# Designing a minibinder for an aminoglycoside acetyltransferase

How can a helical protein grip a surface where acidic side chains, which favor water, lie among aromatic rings, which favor burial? This site on aminoglycoside N(6')-acetyltransferase type 1 poses that problem, and much of it is built from loops.

Target sequence: MSIVKADASNLKEWVQLSAKLFTDESFDELYKAYADFLITQKEIGFLYRRNNRSVAFINVSIRHDYVNGTDTSPVVFIEALYVLPQYRQQGIARELLSQAEQFAKESGVAQLASDCLLQNTNSELFHKSCGFEEKERVICFVKNVNRGFGLSESDE

Starting binder, 85 residues: MTEEELEKAAEVLADIAEKGYDNGLTHEEVLKLAQKYFTFEEAKEIYRYLQEEVAKKNSRKILKQLKFVRSLVGLYRMAEKAAKQ

Predicted starting complex, target first:
């Protein structure tokens, strides 16, 4: 199998990959948080494996809070998606996204939302959600059925 | 607010949302709880602080805070809109 669910047997690999994305947290901090996910199920991880190692991951959650751009509740949200540089542009991210869609279908939710695909540029955010802008620069993605998201500003 | 105050406020405001929904609170109940501690202007200030922090740091913790505070700011905006009608 190319994709496996994160569990106790692969927790270290899951954290090792996440540490490459979240460079400003220590391995121990991430390990503690991720170990807690195995208990609470607040985030579910899927690892893409190639040649006996994990080379990419996606984390998903079911969110009950308000998520810009969505019109159903709850929704599945993509919390993180990362592919090791040498494995990019080989369809791995697309396969992990399909896994998130499968998780959404199995969870009985109608919408998948995300903004993690743009976190490298989120501080400069150039975007608009639902066709409105606050002064916020976050790009929200929502997929119906397949079908996030959104917001911010001080003009009021 | 000072930077030290904003750091603490971000933690508190995000925690209100996270724990509120963990305990089955509705959007309205979560918003009312947040309003006991922060005005809409303060919530927007906290949100801007977190956006600046995310620009400087690749931290899962700060991203989590940003996610929940963004959600709350959306609720504040909807409530303000409804009050003007």
């Amino acid at each position: 199998m190319s994709i496996v669910k994160a569990d106790a047997s692969n927790l270290k690999e899951w954290v090792q990959l996440s540490a490459k994305l979240f460079t400003d947290e220590s391995f121990d901090e991430l390990y503690k948080a991720y170990a807690d996910f195995l208990i609470t199920q607040k985030e579910i991880g899927f690892l893409y494996r190639r040649n006996n190692r994990s080379v990419a991951f996606i984390n998903v959650s079911i969110r009950h809070d308000y998520v810009n751009g969505t019109d159903t509740s709850p929704v599945v949200f993509i919390e993180a998606l990362y592919v090791l540089p040498q494995y990019r542009q080989q369809g791995i991210a697309r396969e992990l996204l399909s896994q998130a869609e499968q998780f959404a279908k199995e969870s009985g939710v109608a919408q998948l939302a995300s903004d993690c695909l743009l976190q490298n540029t989120n501080s400069e955010l150039f975007h608009k959600s639902c066709g409105f802008e606050e002064k916020e620069r976050v790009i929200c993605f929502v997929k119906n059925v397949n079908r996030g998201f959104g917001l911010s500003e001080s003009d009021e | 607010m000072t930077e030290e105050e904003l750091e603490k406020a971000a933690e508190v405001l995000a925690d209100i949302a996270e724990k509120g929904y963990d305990n089955g609170l509705t959007h309205e109940e979560v918003l009312k709880l947040a309003q006991k501690y922060f005005t809409f202007e303060e919530a927007k200030e906290i949100y801007r602080y977190l956006q600046e922090e995310v620009a400087k740091k690749n931290s899962r913790k700060i991203l989590k805070q940003l996610k929940f505070v963004r959600s709350l700011v959306g609720l504040y905006r909807m409530a303000e809109k409804a009050a003007k009608q």

All structures and outcomes here are computed, and no affinity has been measured. Each mutant is made from, and compared with, the best design so far, called the template.

## A55N

What does A55N do in the binder's third helix? Predicted affinity falls sharply, and the mutant has no reliable pose. A55 has no stable contact with the target to lose, so the contacts leave this result unexplained.

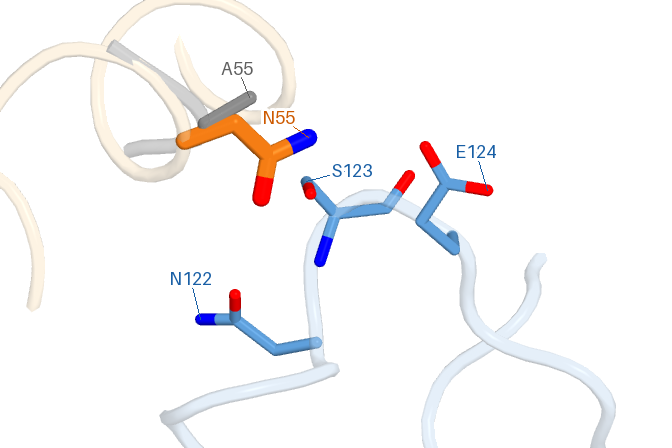
A55N overlaid on the template's pose near target N122, S123 and E124, with the old side chain gray, the new one orange and target residues blue. Each close-up shows one of several predicted models, with close polar atoms joined by dashes; the description keeps to bonds found in a majority of the models.

## E80A

How does E80A, late in the fourth helix, fare? Predicted binding is essentially unchanged. Neither glutamate nor alanine engages the target steadily here. A salt bridge appears between binder K61 and target E29, without evident benefit.

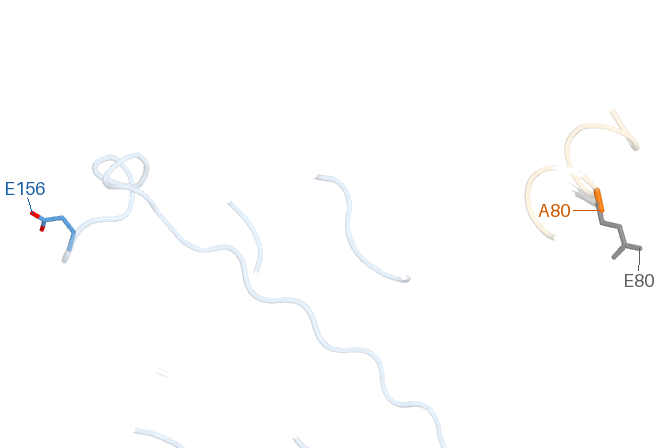
E80A with target E156.

## K67V

What follows from K67V in the fourth helix? It is predicted to weaken binding. The lysine lies against target R63, F77 and E79 and forms a salt bridge with E79. Valine still touches R63 and F77 but loses E79. That ion pair probably matters more than relief from the positive charge of R63.

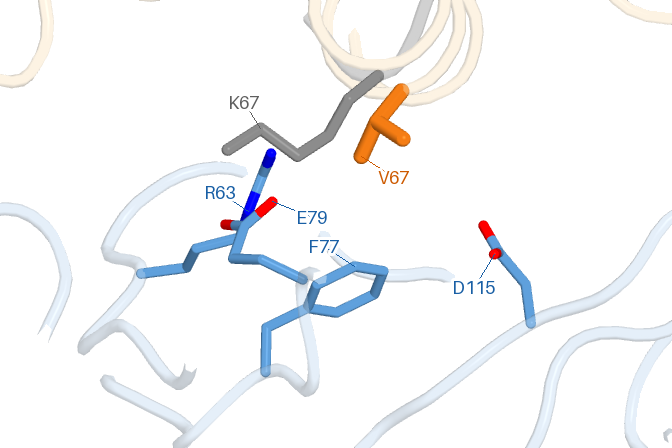
K67V with target R63, F77, E79 and D115.

## D22S+R77M

What if D22S and R77M remove charges from the first and fourth helices? Predicted affinity holds steady. Binder D22 gives up its salt bridge to target K42, and R77 its faint contact with target E136. Binder E18 also pairs with K42, which may cushion the loss.

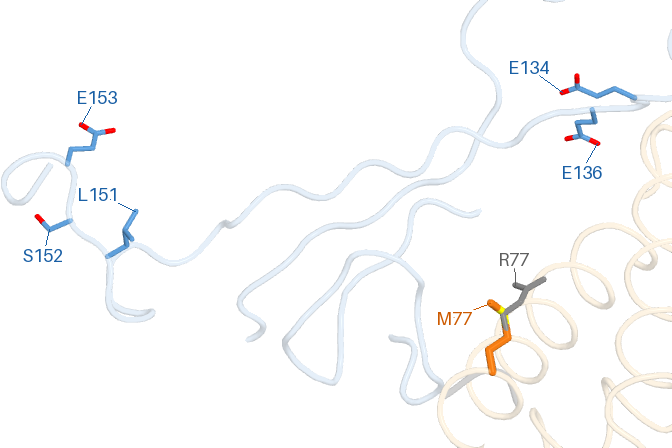
R77M with target E134, E136, L151, S152 and E153.

## R70F

How does R70F in the fourth helix compare? Predicted binding is stronger, and this mutant becomes the template. The arginine forms a salt bridge with target D115 and touches V138. The phenylalanine instead rests against target N68, with a backbone hydrogen bond to it. A ring may suit this spot because it costs less to take out of water than a charge does.

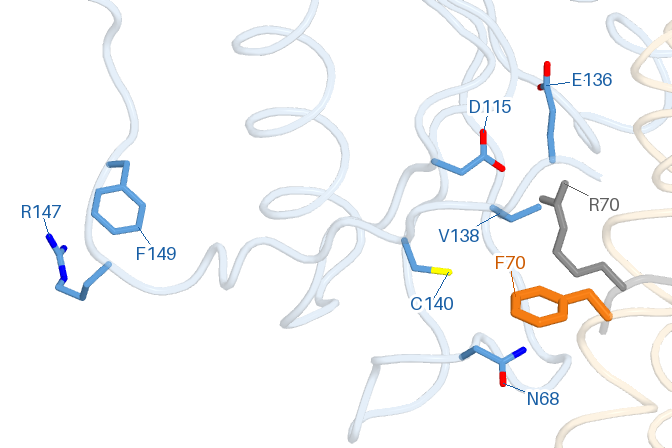
R70F with target N68, D115, E136, V138 and C140.

## Q51E

What is the effect of Q51E in the third helix? Predicted affinity stays about level. Neither residue makes a lasting contact with the target, so the added charge apparently finds no partner.

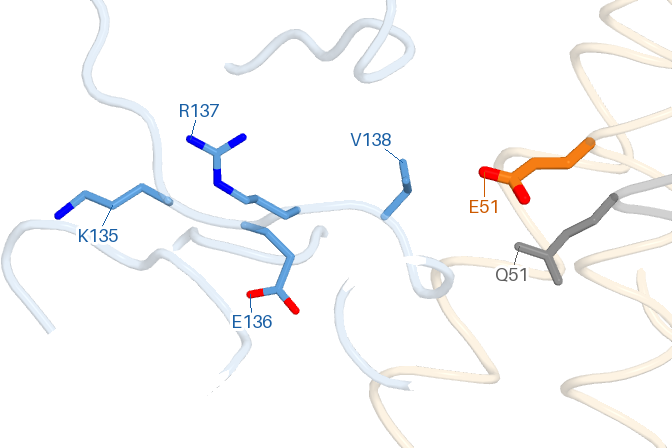
Q51E with target K135, E136, R137 and V138.

## S71K

What happens with S71K in the fourth helix? Predicted binding is far weaker, and no dependable pose emerges. The serine nestles against target D65, hydrogen-bonding to it and to the backbone of Y66. Lysine could in principle pair with an aspartate, but it is probably too long for this close fit.

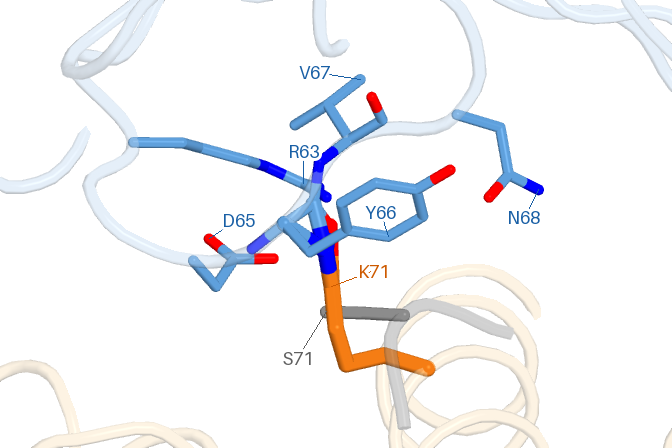
S71K with target R63, D65, Y66, V67 and N68.

## K67F

What does K67F bring? It is predicted to weaken binding greatly, leaving the binder's placement uncertain. Phenylalanine cannot replace the lysine's salt bridge to target E79. Valine lacks that charge too, so the larger loss here may reflect the added difficulty of fitting a rigid ring.

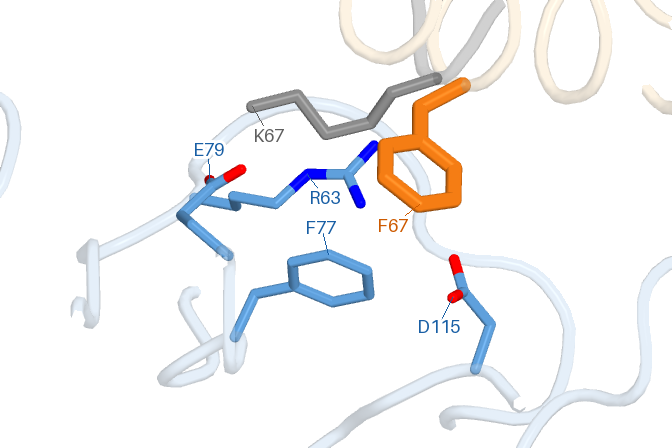
K67F overlaid on the template's pose, with target R63, F77, E79 and D115.

## L66F+K67R

How do the neighboring mutations L66F+K67R perform? Predicted affinity rises, and both join R70F in the template. Binder L66 has no steady partner, whereas F66 lies against target V138. R67 keeps the lysine's contacts with target F77 and E79, adds a hydrogen bond to the E79 backbone and a salt bridge to D115, and no longer crowds R63. Arginine's broad charged group seems well suited to spanning these acids, though the gain cannot be assigned to either mutation alone. It comes despite the loss of binder K57's contact with target D24 and F70's hydrogen bond to target N68.

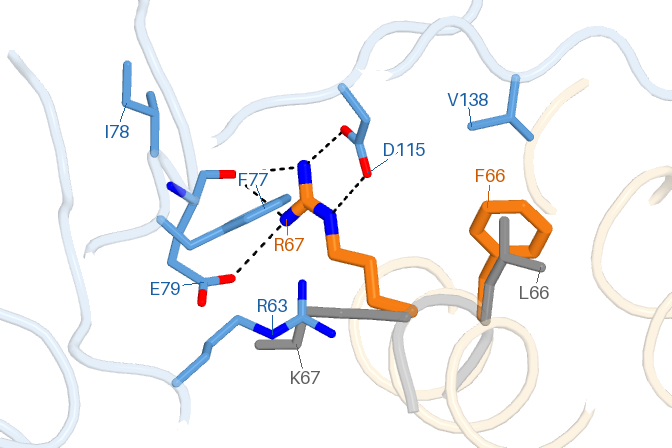
L66F+K67R with target R63, F77, I78, E79, D115 and V138.

## E18D

What comes of shortening an acid in the first helix with E18D? Predicted binding is much the same. Aspartate preserves the salt bridge to target K42, so either length seems to serve. Binder F70 regains its hydrogen bond to target N68, to no clear advantage.

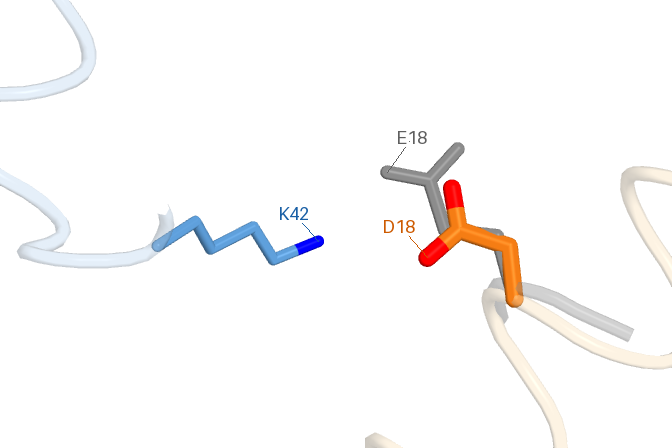
E18D with target K42.

## R60L+M78P

What does R60L+M78P do at opposite ends of the fourth helix? Predicted affinity falls steeply. L60 keeps the arginine's contacts with target F22, L30 and E25 and even adds Y34, while P78 loses the methionine's contact with target Y66. New contacts elsewhere, including a salt bridge from binder K64 to target E43, do not compensate. Proline disrupts helices and is a plausible cause, but the leucine may contribute.

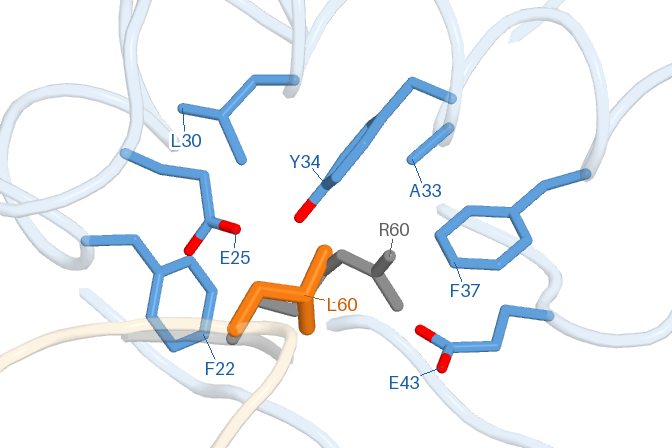
R60L with target F22, E25, L30, A33, Y34, F37 and E43.

## R60N+L75F

How does R60N+L75F, in the same helix, turn out? Predicted binding is much weaker, and the pose shifts. N60 retains target F22 and the backbone hydrogen bond to E25 but loses L30. F75 lacks the leucine's contact with target Y66. Binder K64 gains salt bridges to target E43 and E79, yet the first helix lets go of target K42, H64 and D65. Either mutation could be unsettling the interface.

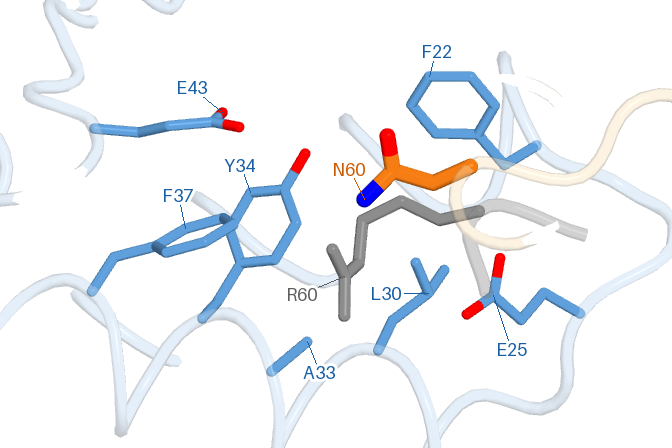
R60N with target F22, E25, L30, A33, Y34, F37 and E43.

## H27Y+F66L

What results from H27Y in the second helix together with the reversion F66L? The pair is predicted to weaken binding. Y27 touches target D65 and Y66 as the histidine does. Binder L66 loses the ring's contact with target V138 and only grazes L117, while binder K57 returns to target D24. This suggests that F66 contributes, although a cost from the tyrosine cannot be excluded.

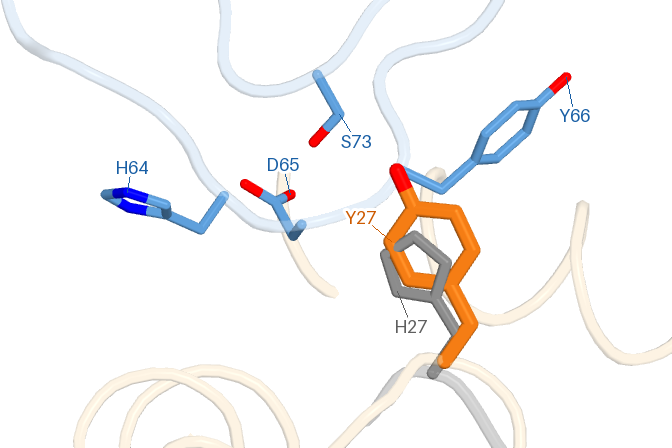
H27Y with target H64, D65, Y66 and S73.

## F68R

What does F68R change in the fourth helix? Predicted affinity hardly moves. The ring's contact with target D65 gives way to a positive charge near target R63. Binder S71 also sits less closely against D65, while binder L63 touches target F22. These contacts do not explain why the likely repulsion is tolerated.

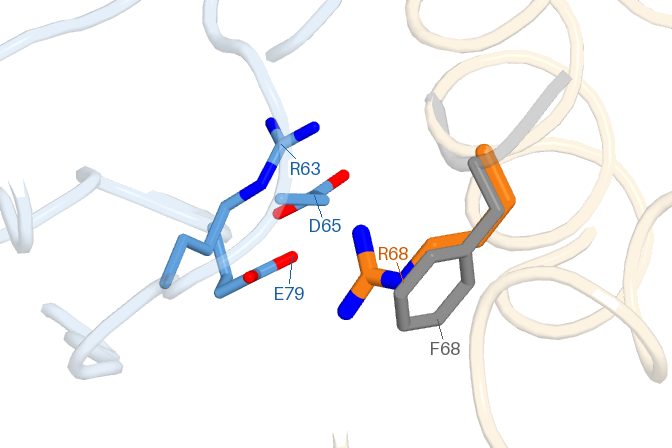
F68R with target R63, D65 and E79.

## A55G

What happens when A55G removes a methyl group? Predicted binding stays comparable. In this template, alanine and glycine both merely brush target L117, so little is at stake. Contacts from binder L63 to target F22 and from binder F70 to target N68 bring no evident gain.

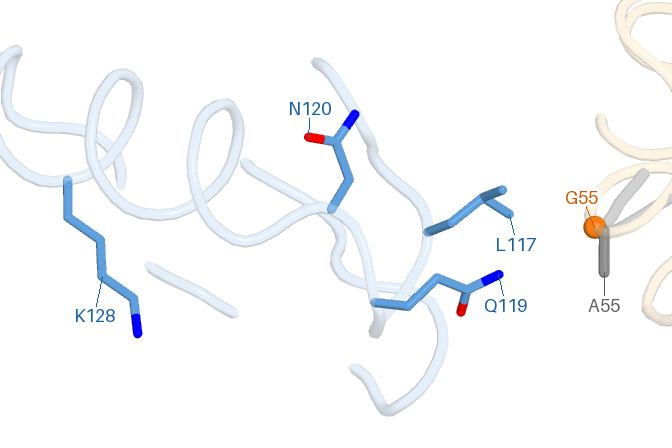
A55G with target L117, Q119, N120 and K128.

## G74N+L75A

How does G74N+L75A fare in the fourth helix? Predicted affinity falls. N74 meets target Y66 more fully than glycine does, but A75 scarcely reaches the ring that leucine rests on. A polar amide may be a poor substitute for that nonpolar contact, though the mutations are not tested separately.

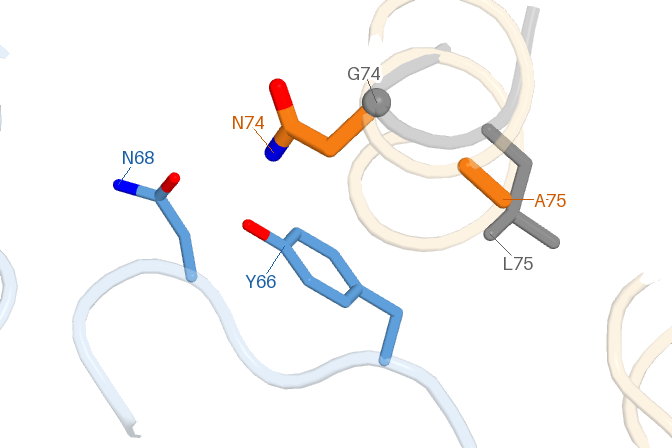
G74N+L75A with target Y66 and N68.

## E18Q+A55H

What is the result of E18Q+A55H? Predicted binding shows no real change. Q18 loses the salt bridge to target K42, which binder D22 still supplies. H55 skims target E136 in place of L117, and binder L63, K64 and F70 pick up contacts elsewhere. The tolerance of histidine makes size alone an unlikely explanation for A55N, although the templates differ.

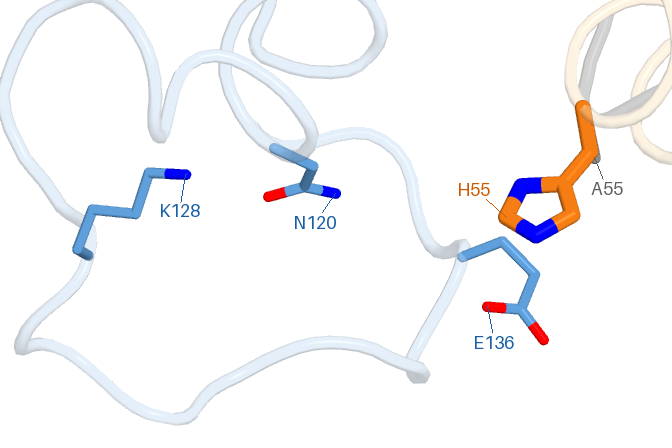
A55H with target N120, K128 and E136.

## The resulting design

The best design carries L66F+K67R+R70F. Its predicted binding is far stronger than the starting binder's, and its interface is modelled with confidence.

Final sequence: MTEEELEKAAEVLADIAEKGYDNGLTHEEVLKLAQKYFTFEEAKEIYRYLQEEVAKKNSRKILKQFRFVFSLVGLYRMAEKAAKQ

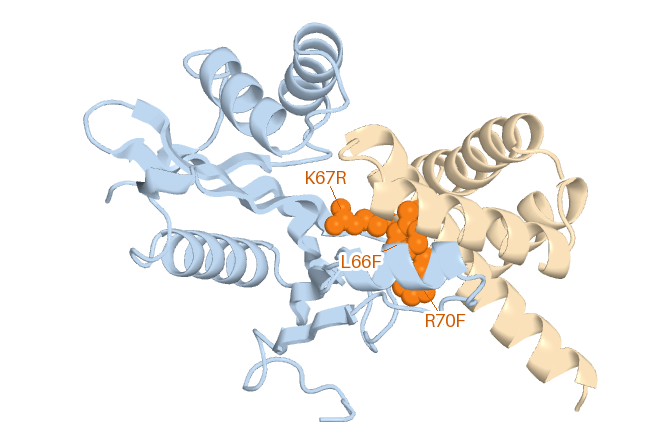
The final complex, with the target pale blue, the binder pale orange and side chains that differ from the start as orange spheres.

## What this target wants from a binder

The predictions favor a fourth helix that combines a well-placed positive charge with aromatic packing. Arginine at binder position 67 bridges target E79 and D115. Beside it, binder F66 covers target V138, and in the final model F70 lies against target N68, E136, V138 and C140. Small, polar S71 fits the target's D65–Y66 loop, and binder L75 and M78 give target Y66 nonpolar company.

Binder N58, R60 and K61 hold the target's F22–E25 stretch, largely through backbone hydrogen bonds, while Y21 and H27 meet its H64–Y66 loop. None of these is tested alone. Target K42 seems content with an acid at either binder position 18 or 22, and the mutations tried at 51, 68, 77 and 80 make little difference.

The predictions disfavor valine or phenylalanine at binder position 67, lysine at 71 and asparagine at 55. Replacing R60, L75 or M78, or reverting F66, also calls for caution, though that evidence comes only from paired mutations.